The binder covers a surface of a DUF433 domain-containing protein from the Terrabacteria group that is built from several helices and neighboring loops, with small nonpolar side chains lying among polar and charged ones. The binder is a nanobody, numbered sequentially along its chain rather than by an antibody scheme. All structures and effects here are predictions from a structural model, plausible but untested by experiment.

Target sequence: MALTVAPERVPLEPDAHGALRVAGTRIPLDTVIAAFNQGASPEEIALSYPSLELADIYAIIAYYLRHRPTVDAYLEAQDRLAQEARERYGVNETSRQIRERLLARRLAD

Starting nanobody: EVQLVESGGGLVQAGESLRLSCAASGSGSFYDEMGWYRQPPGKQREGVAAISAFGSTSYAESVKGRFAISKANAKNTVYLQMNSLRPEDTAVYYCKVVRYDGDYWGQGTQVTVSS

The predicted pose of the binder on its target:
Amino acid sequence: MALTVAPERVPLEPDAHGALRVAGTRIPLDTVIAAFNQGASPEEIALSYPSLELADIYAIIAYYLRHRPTVDAYLEAQDRLAQEARERYGVNETSRQIRERLLARRLAD
Amino acid sequence: EVQLVESGGGLVQAGESLRLSCAASGSGSFYDEMGWYRQPPGKQREGVAAISAFGSTSYAESVKGRFAISKANAKNTVYLQMNSLRPEDTAVYYCKVVRYDGDYWGQGTQVTVSS
């Protein structure tokens, strides 16, 4: 009896503002990759973010390892937006709040 | 849940240094954006420093060049190095972590700078 191997989709979905989240959760791709790059195992990430499925974490990290330049560019762009807004508006706002303001401006245009 | 405990506050003279620590406990580790805030006597709480999940730092203009935020992820700890302290730096200092489900705050640590 042979095992049939079907392709699996990487569990990432854009939110209403175009930012990537882990499918079925509110957790951004940013969070998973930041934890991984700081040395967290997939199991440690799952403990930190209980809404994440372990298989999804492994799939996302595997995708990241195969597509580092593209994913790093996406993450750097997200981080620059947050940094620029803190420099302009002060350090009172979080990255989430800043992203929401900037995306709301784009939609108003 | 993330619980945050600040330490390292105290009474110092102007020109001296202090290092604040914020240790996390509970489930998970500090992989999220973190910041330090302060509330001077009789004033609103204000942002002091932030460090992104990827290590980018930002500072309030009043502390640039004097304060430095850093993380030690293996210890689940964020630090605020405060150099060249001034009386106007007197405040209760709070650490904050920003997570997908909301912000988590510590209870605060008092810093008093005498002239």
């Amino acid at each position: 009896m042979a095992l049939t191997v079907a392709p699996e989709r990487v569990p990432l979905e854009p939110d209403a503002h175009g930012a990537l989240r882990v499918a079925g959760t509110r957790i951004p791709l940013d969070t998973v990759i930041a934890a991984f790059n700081q040395g967290a195992s997939p199991e440690e990430i799952a403990l930190s973010y209980p809404s994440l499925e372990l298989a999804d974490i492994y799939a996302i990290i595997a995708y990241y390892l195969r597509h580092r330049p593209t994913v790093d560019a996406y993450l750097e762009a997200q981080d620059r937006l947050a940094q620029e807004a803190r420099e302009r508006y002060g350090v009172n706002e979080t990255s989430r709040q800043i992203r929401e303001r900037l995306l709301a401006r784009r939609l108003a245009d | 849940e993330v619980q945050l405990v600040e330490s390292g506050g105290g009474l110092v003279q102007a020109g001296e240094s202090l290092r604040l620590s914020c240790a996390a406990s509970g489930s998970g580790s500090f992989y999220d954006e973190m910041g330090w805030y302060r509330q001077p006597p009789g004033k609103q709480r204000e942002g002091v420093a932030a460090i992104s999940a990827f290590g980018s730092t930002s500072y309030a203009e009043s502390v640039k060049g004097r304060f430095a935020i850093s993380k030690a992820n293996a210890k689940n700890t964020v630090y605020l190095q405060m150099n060249s302290l001034r009386p106007e730096d007197t405040a209760v200092y709070y650490c904050k972590v920003v997570r997908y489900d909301g912000d988590y705050w510590g209870q605060g640590t008092q810093v008093t700078v005498s002239s």

Each mutant is compared with the parent, the best design up to that point. Mutations always refer to the nanobody.

G28A/Y59W leaves predicted binding about the same. G28 in CDR1 only grazes target L47 and S48, and alanine finds no lasting contact, while the nanobody's S29 loses its backbone hydrogen bond to target S48. In CDR2, tryptophan brushes target V91 as lightly as tyrosine does. Both positions seem peripheral, and the parent stays.

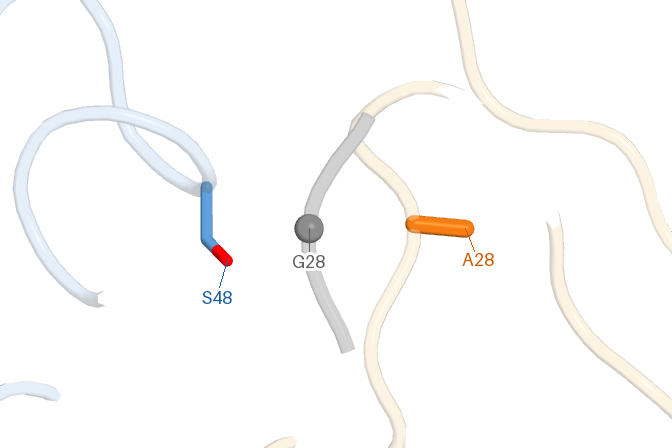
G28A near target S48, with the old side chain in gray, the new one in orange and target residues in blue. The close-ups each come from a single predicted structure, whose polar contacts are dashed; only those that persist from model to model count as bonds in the text.

F54N/S58A is computed to be strongly unfavorable. In the parent's CDR2, F54 rests against target D30, A34 and L75, and S58 lies against target R86. The mutant cannot be placed reliably, so its contacts are unknown. A small polar amide is probably a poor substitute for a ring on this partly nonpolar patch, though the lost serine hydroxyl may also matter.

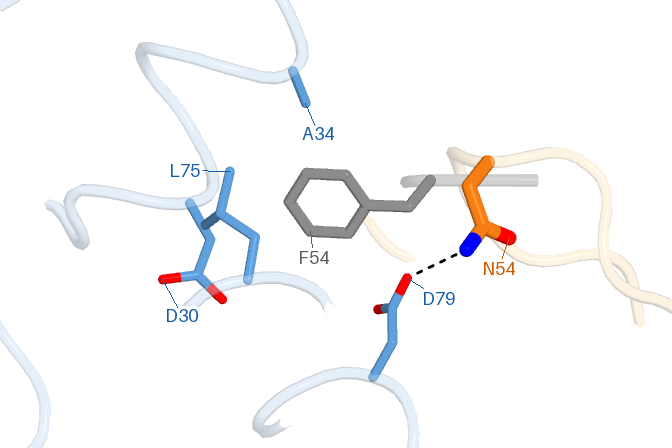
F54N with target D30, A34, L75 and D79.

Y31L/F54I is predicted to bind more weakly. Y31 in CDR1 covers target A35, Q38 and A40, whereas leucine keeps A35 and turns toward target Y49. Isoleucine at 54 leaves the phenylalanine's patch and meets target D79 instead. Both replacements are hydrophobic, which suggests that the reach or flat shape of a ring counts at one or both sites.

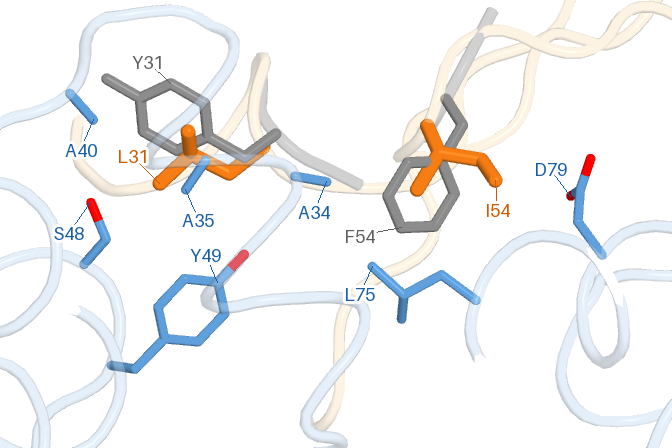
Y31L/F54I among target A34, A35, A40, Y49, L75 and D79.

For Y31T/A53L, the predicted effect is negative. Threonine retains only A35 from the tyrosine's target patch. In CDR2, leucine reaches target D30 and A34, but the backbone hydrogen bond from position 53 to target Q38 disappears. The added packing apparently does not repay the losses around Q38.

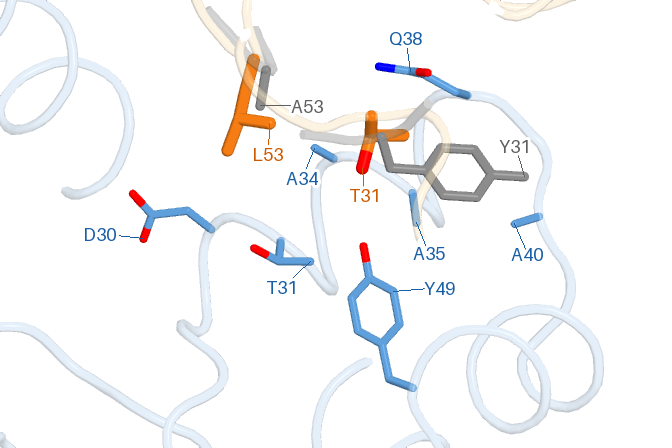
Y31T/A53L with target D30, A34, A35, Q38 and A40.

E33T/S58D is predicted to destabilize the complex. E33 in CDR1 forms a salt bridge with target R86, lies against target T94 and S95, and hydrogen bonds to both the side chain and backbone of S95. Threonine has neither its charge nor its length. An aspartate at 58 could in principle pair with R86, but the model gives no dependable arrangement in which to check this.

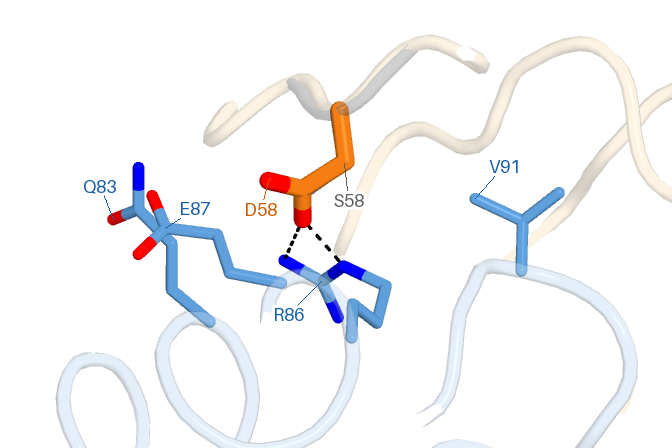
S58D beside target Q83, R86, E87 and V91.

With E33N/A50D, predicted binding is weaker. Asparagine holds none of the glutamate's contacts, and the nanobody's V98 also slips off target T94. In CDR2, where A50 only skims target R86, aspartate does form a salt bridge with it. Replacing that charge pair seems insufficient, perhaps because E33 also ties down target S95.

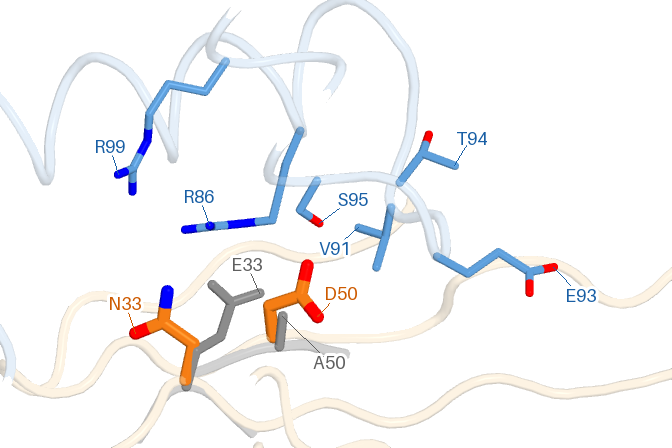
E33N/A50D with target R86, T94 and S95.

S52D/D101N is predicted to bind much more weakly. S52 in CDR2 hydrogen bonds to target D79, while D101 in CDR3 makes only glancing contact with target R26. The mutant's position on the target is uncertain. A likely cause is repulsion, since a hydroxyl that can donate to D79 becomes a second carboxylate, although the two mutations are not separated.

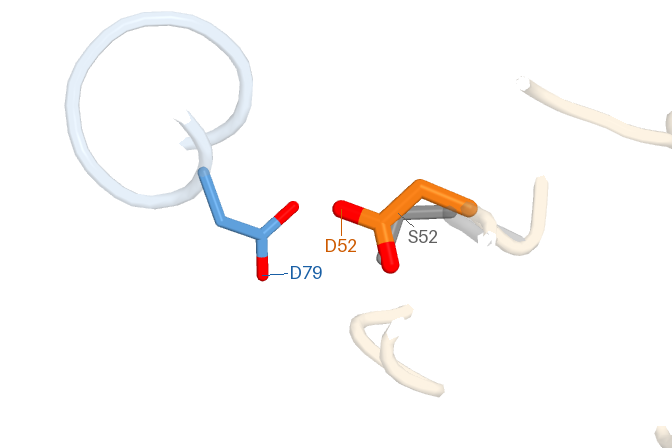
S52D near target D79, with the mutant laid onto the parent's pose.

Y31T/V98I is computed to be unfavorable. This time threonine touches target A35 and Q38 and hydrogen bonds to target Y49, but misses A40. In CDR3, V98 sits against target T94 and R96, and the larger isoleucine keeps only T94. The nanobody's E33 also loses its bond to the backbone of target S95, so the extra bulk may disturb that neighborhood.

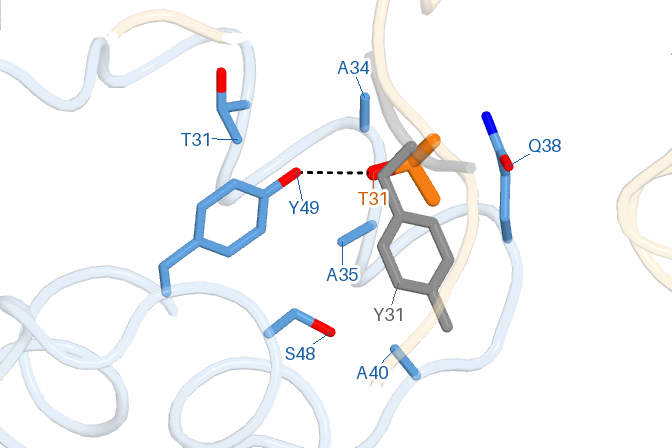
Y31T with target A35, Q38, A40 and Y49.

The predicted effect of D32P/Y100G is negative. D32 in CDR1 touches and hydrogen bonds to target Y49, which proline hardly reaches. Y100 in CDR3 lies against target I27 and Y49, and glycine has no side chain to cover them. CDR1 also rearranges, with Y31 leaving its patch and F30 arriving at target A35. Stripping both partners from Y49 is a plausible cost.

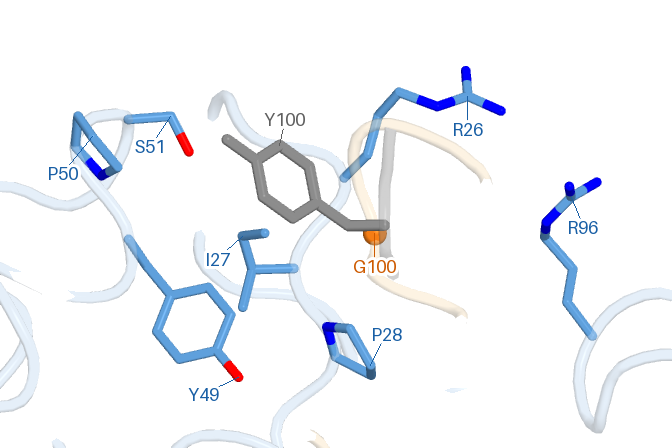
Y100G near target I27, P28 and Y49.

D32F/E33R is predicted to destabilize the complex severely. It removes the hydrogen bond to target Y49 and reverses the charge that pairs with target R86. No trustworthy pose emerges. Setting one arginine against another is the obvious suspect, though a bulky ring at 32 could contribute.

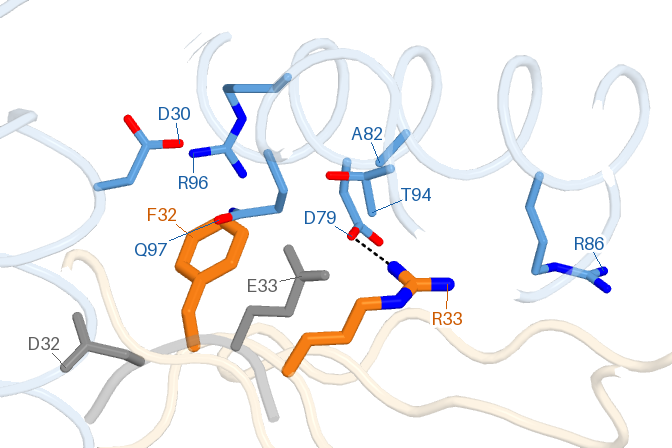
D32F/E33R with target D30, D79, R86, T94 and R96.

D32L/Y100F is predicted to bind more tightly. Phenylalanine keeps target I27 and Y49 and adds P28, nonpolar surroundings that should suit a ring without a hydroxyl. Leucine gives up the hydrogen bond to Y49 and only brushes target D30, T31 and A34. Meanwhile, the nanobody's F30 settles onto target A35, Q38 and A40, displacing Y31 from A35 and A40. The gain could come from either mutation or from this rearrangement. Both mutations are carried into the new parent.

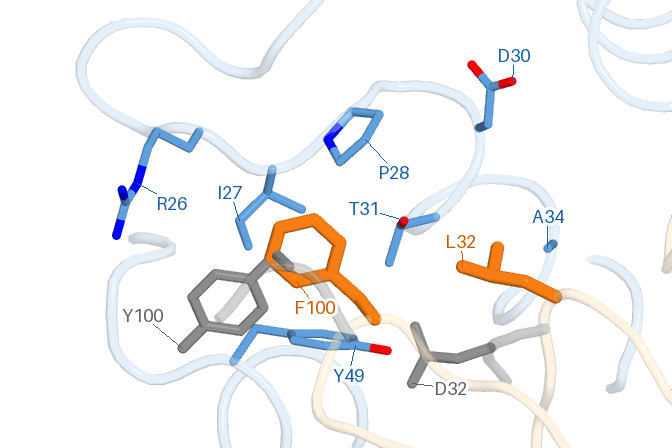
D32L/Y100F with target I27, P28, D30, T31, A34 and Y49.

K96Y/D101E, both in CDR3, is predicted to stabilize the complex. Lysine scarcely meets target T94, whereas tyrosine lies against it and hydrogen bonds to target R86. Removing a positive charge near that arginine may help too. D101 has no persistent contact in this parent, but the longer glutamate hydrogen bonds to target Y49. Framework Y37 gains a bond to the backbone of target E93, while the nanobody's S56 and S58 lose bonds to R86. The pair is kept, and this mutant becomes the parent.

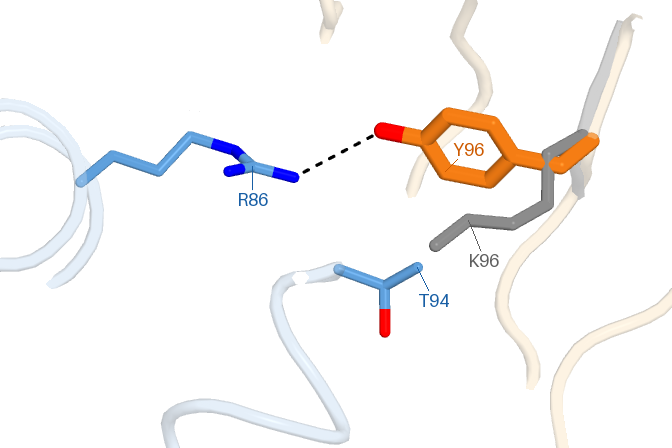
K96Y with target R86 and T94.

Predicted binding is far weaker for F30L/S56N. In CDR1, F30 now spans target A35, Q38, A40, S48 and Y49. Leucine keeps the two alanines and finds target I45, but lets the rest go. In CDR2, S56 bonds to target D79 through both backbone and side chain, and asparagine loses the backbone bond. Reduced ring coverage and a looser hold on D79 could each contribute.

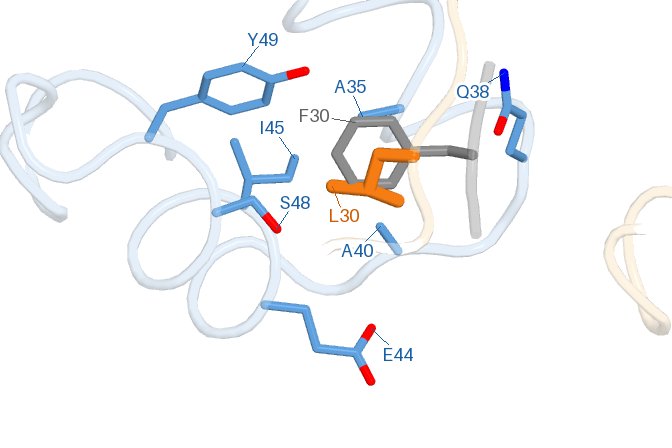
F30L with target A35, Q38, A40, I45, S48 and Y49.

Y31Q/Y96T is computed to be highly unfavorable. Y31 in this parent makes a backbone hydrogen bond to target Q38, which fades to a faint touch with glutamine, and neighboring F30 loses target Q38 and Y49. Threonine at 96 seems too short for target R86 and T94, holding neither. Both tyrosines may help brace the interface, but their shares cannot be told apart.

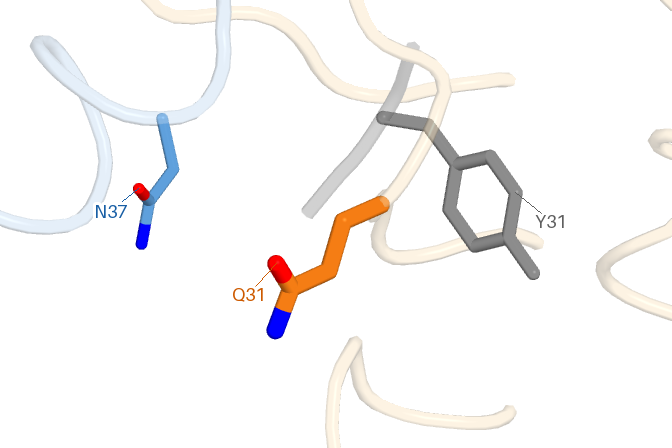
Y31Q near target N37, with the parent laid onto the mutant's pose.

E33G/Y59Q is predicted to bind more weakly. Glycine forfeits the salt bridge to target R86 and the bonds to target S95, and glutamine loses the tyrosine's marginal contact with target V91. Framework Y37 and G47 also lose hydrogen bonds to target E93 and N92, respectively. Since position 59 contributes so little contact, the missing glutamate is the likelier cause.

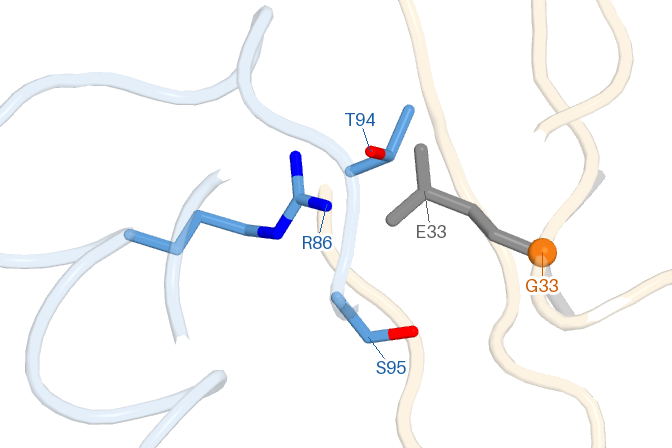
E33G with target R86, T94 and S95.

For S56A/F100M, predicted binding is weaker. Alanine preserves the backbone bond to target D79 and the contact with target Q83, but has no hydroxyl to offer D79. Methionine keeps target P28 and Y49 and adds target T31, yet loses the phenylalanine's contacts with target R26, I27 and R99, including a backbone hydrogen bond to the last. A flexible chain may fill this site less well than a ring.

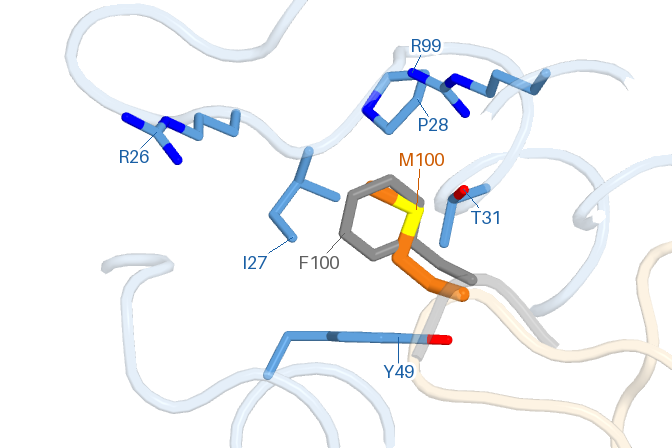
F100M among target R26, I27, P28, T31, Y49 and R99.

L32K/S58T has a large negative predicted effect. L32 now rests against target T31, which lysine only grazes, and the nanobody's R99 loses its hydrogen bond to target S48. Threonine keeps target R86 and adds target E87 and V91. These contacts do not explain so large a drop, though a charge at 32 or crowding at 58 might.

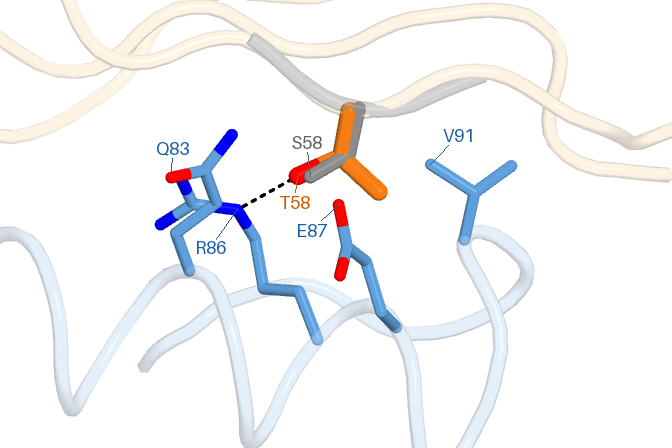
S58T with target Q83, R86, E87 and V91.

Y59W/G102D is computed to be roughly neutral. Tryptophan again only skims target V91, and aspartate in CDR3 stays as marginal to target R96 as glycine, forming no salt bridge with it. The nanobody's E101 gains one with target R26, without a clear predicted benefit. The parent is retained.

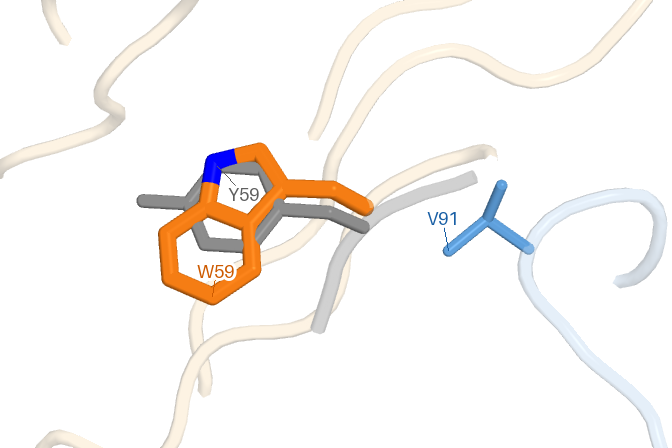
Y59W beside target V91.

The best design overall is D32L/K96Y/Y100F/D101E. It is predicted to bind much more tightly than the starting nanobody, with moderate confidence in the modelled interface.

Final nanobody: EVQLVESGGGLVQAGESLRLSCAASGSGSFYLEMGWYRQPPGKQREGVAAISAFGSTSYAESVKGRFAISKANAKNTVYLQMNSLRPEDTAVYYCYVVRFEGDYWGQGTQVTVSS

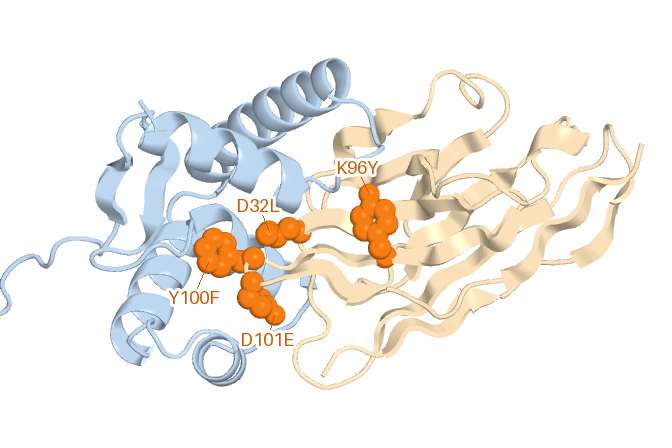
The whole final complex, with the target in pale blue, the nanobody in pale orange and side chains that differ from the start as orange spheres.

Because the mutations come in pairs, preferences at single positions are inferences. The predictions favor aromatic rings on the target's partly nonpolar patches: nanobody F30 over A35, Q38 and A40, F54 over D30, A34 and L75, and F100 over I27, P28 and Y49. Tyrosine is favored at 31, and leucine at 32 is compatible with this arrangement.

The predictions also favor specific polar partners. Nanobody E33 supplies a long acidic side chain to target R86 and S95, and Y96 spans target R86 and T94. Small hydroxyls at 52 and 56 suit target D79, serine at 58 fits beside R86, and E101 reaches target Y49. Nanobody V98 and D103 hold target T94 and R96, while framework Y37 and G47 bind the loop around target N92.

The models disfavor shortening E33 or reversing its charge, placing an acid opposite target D79, putting lysine at 32, and trading the interface rings for smaller or more flexible side chains. The changes tried at peripheral positions 28, 59 and 102 offer no predicted gain.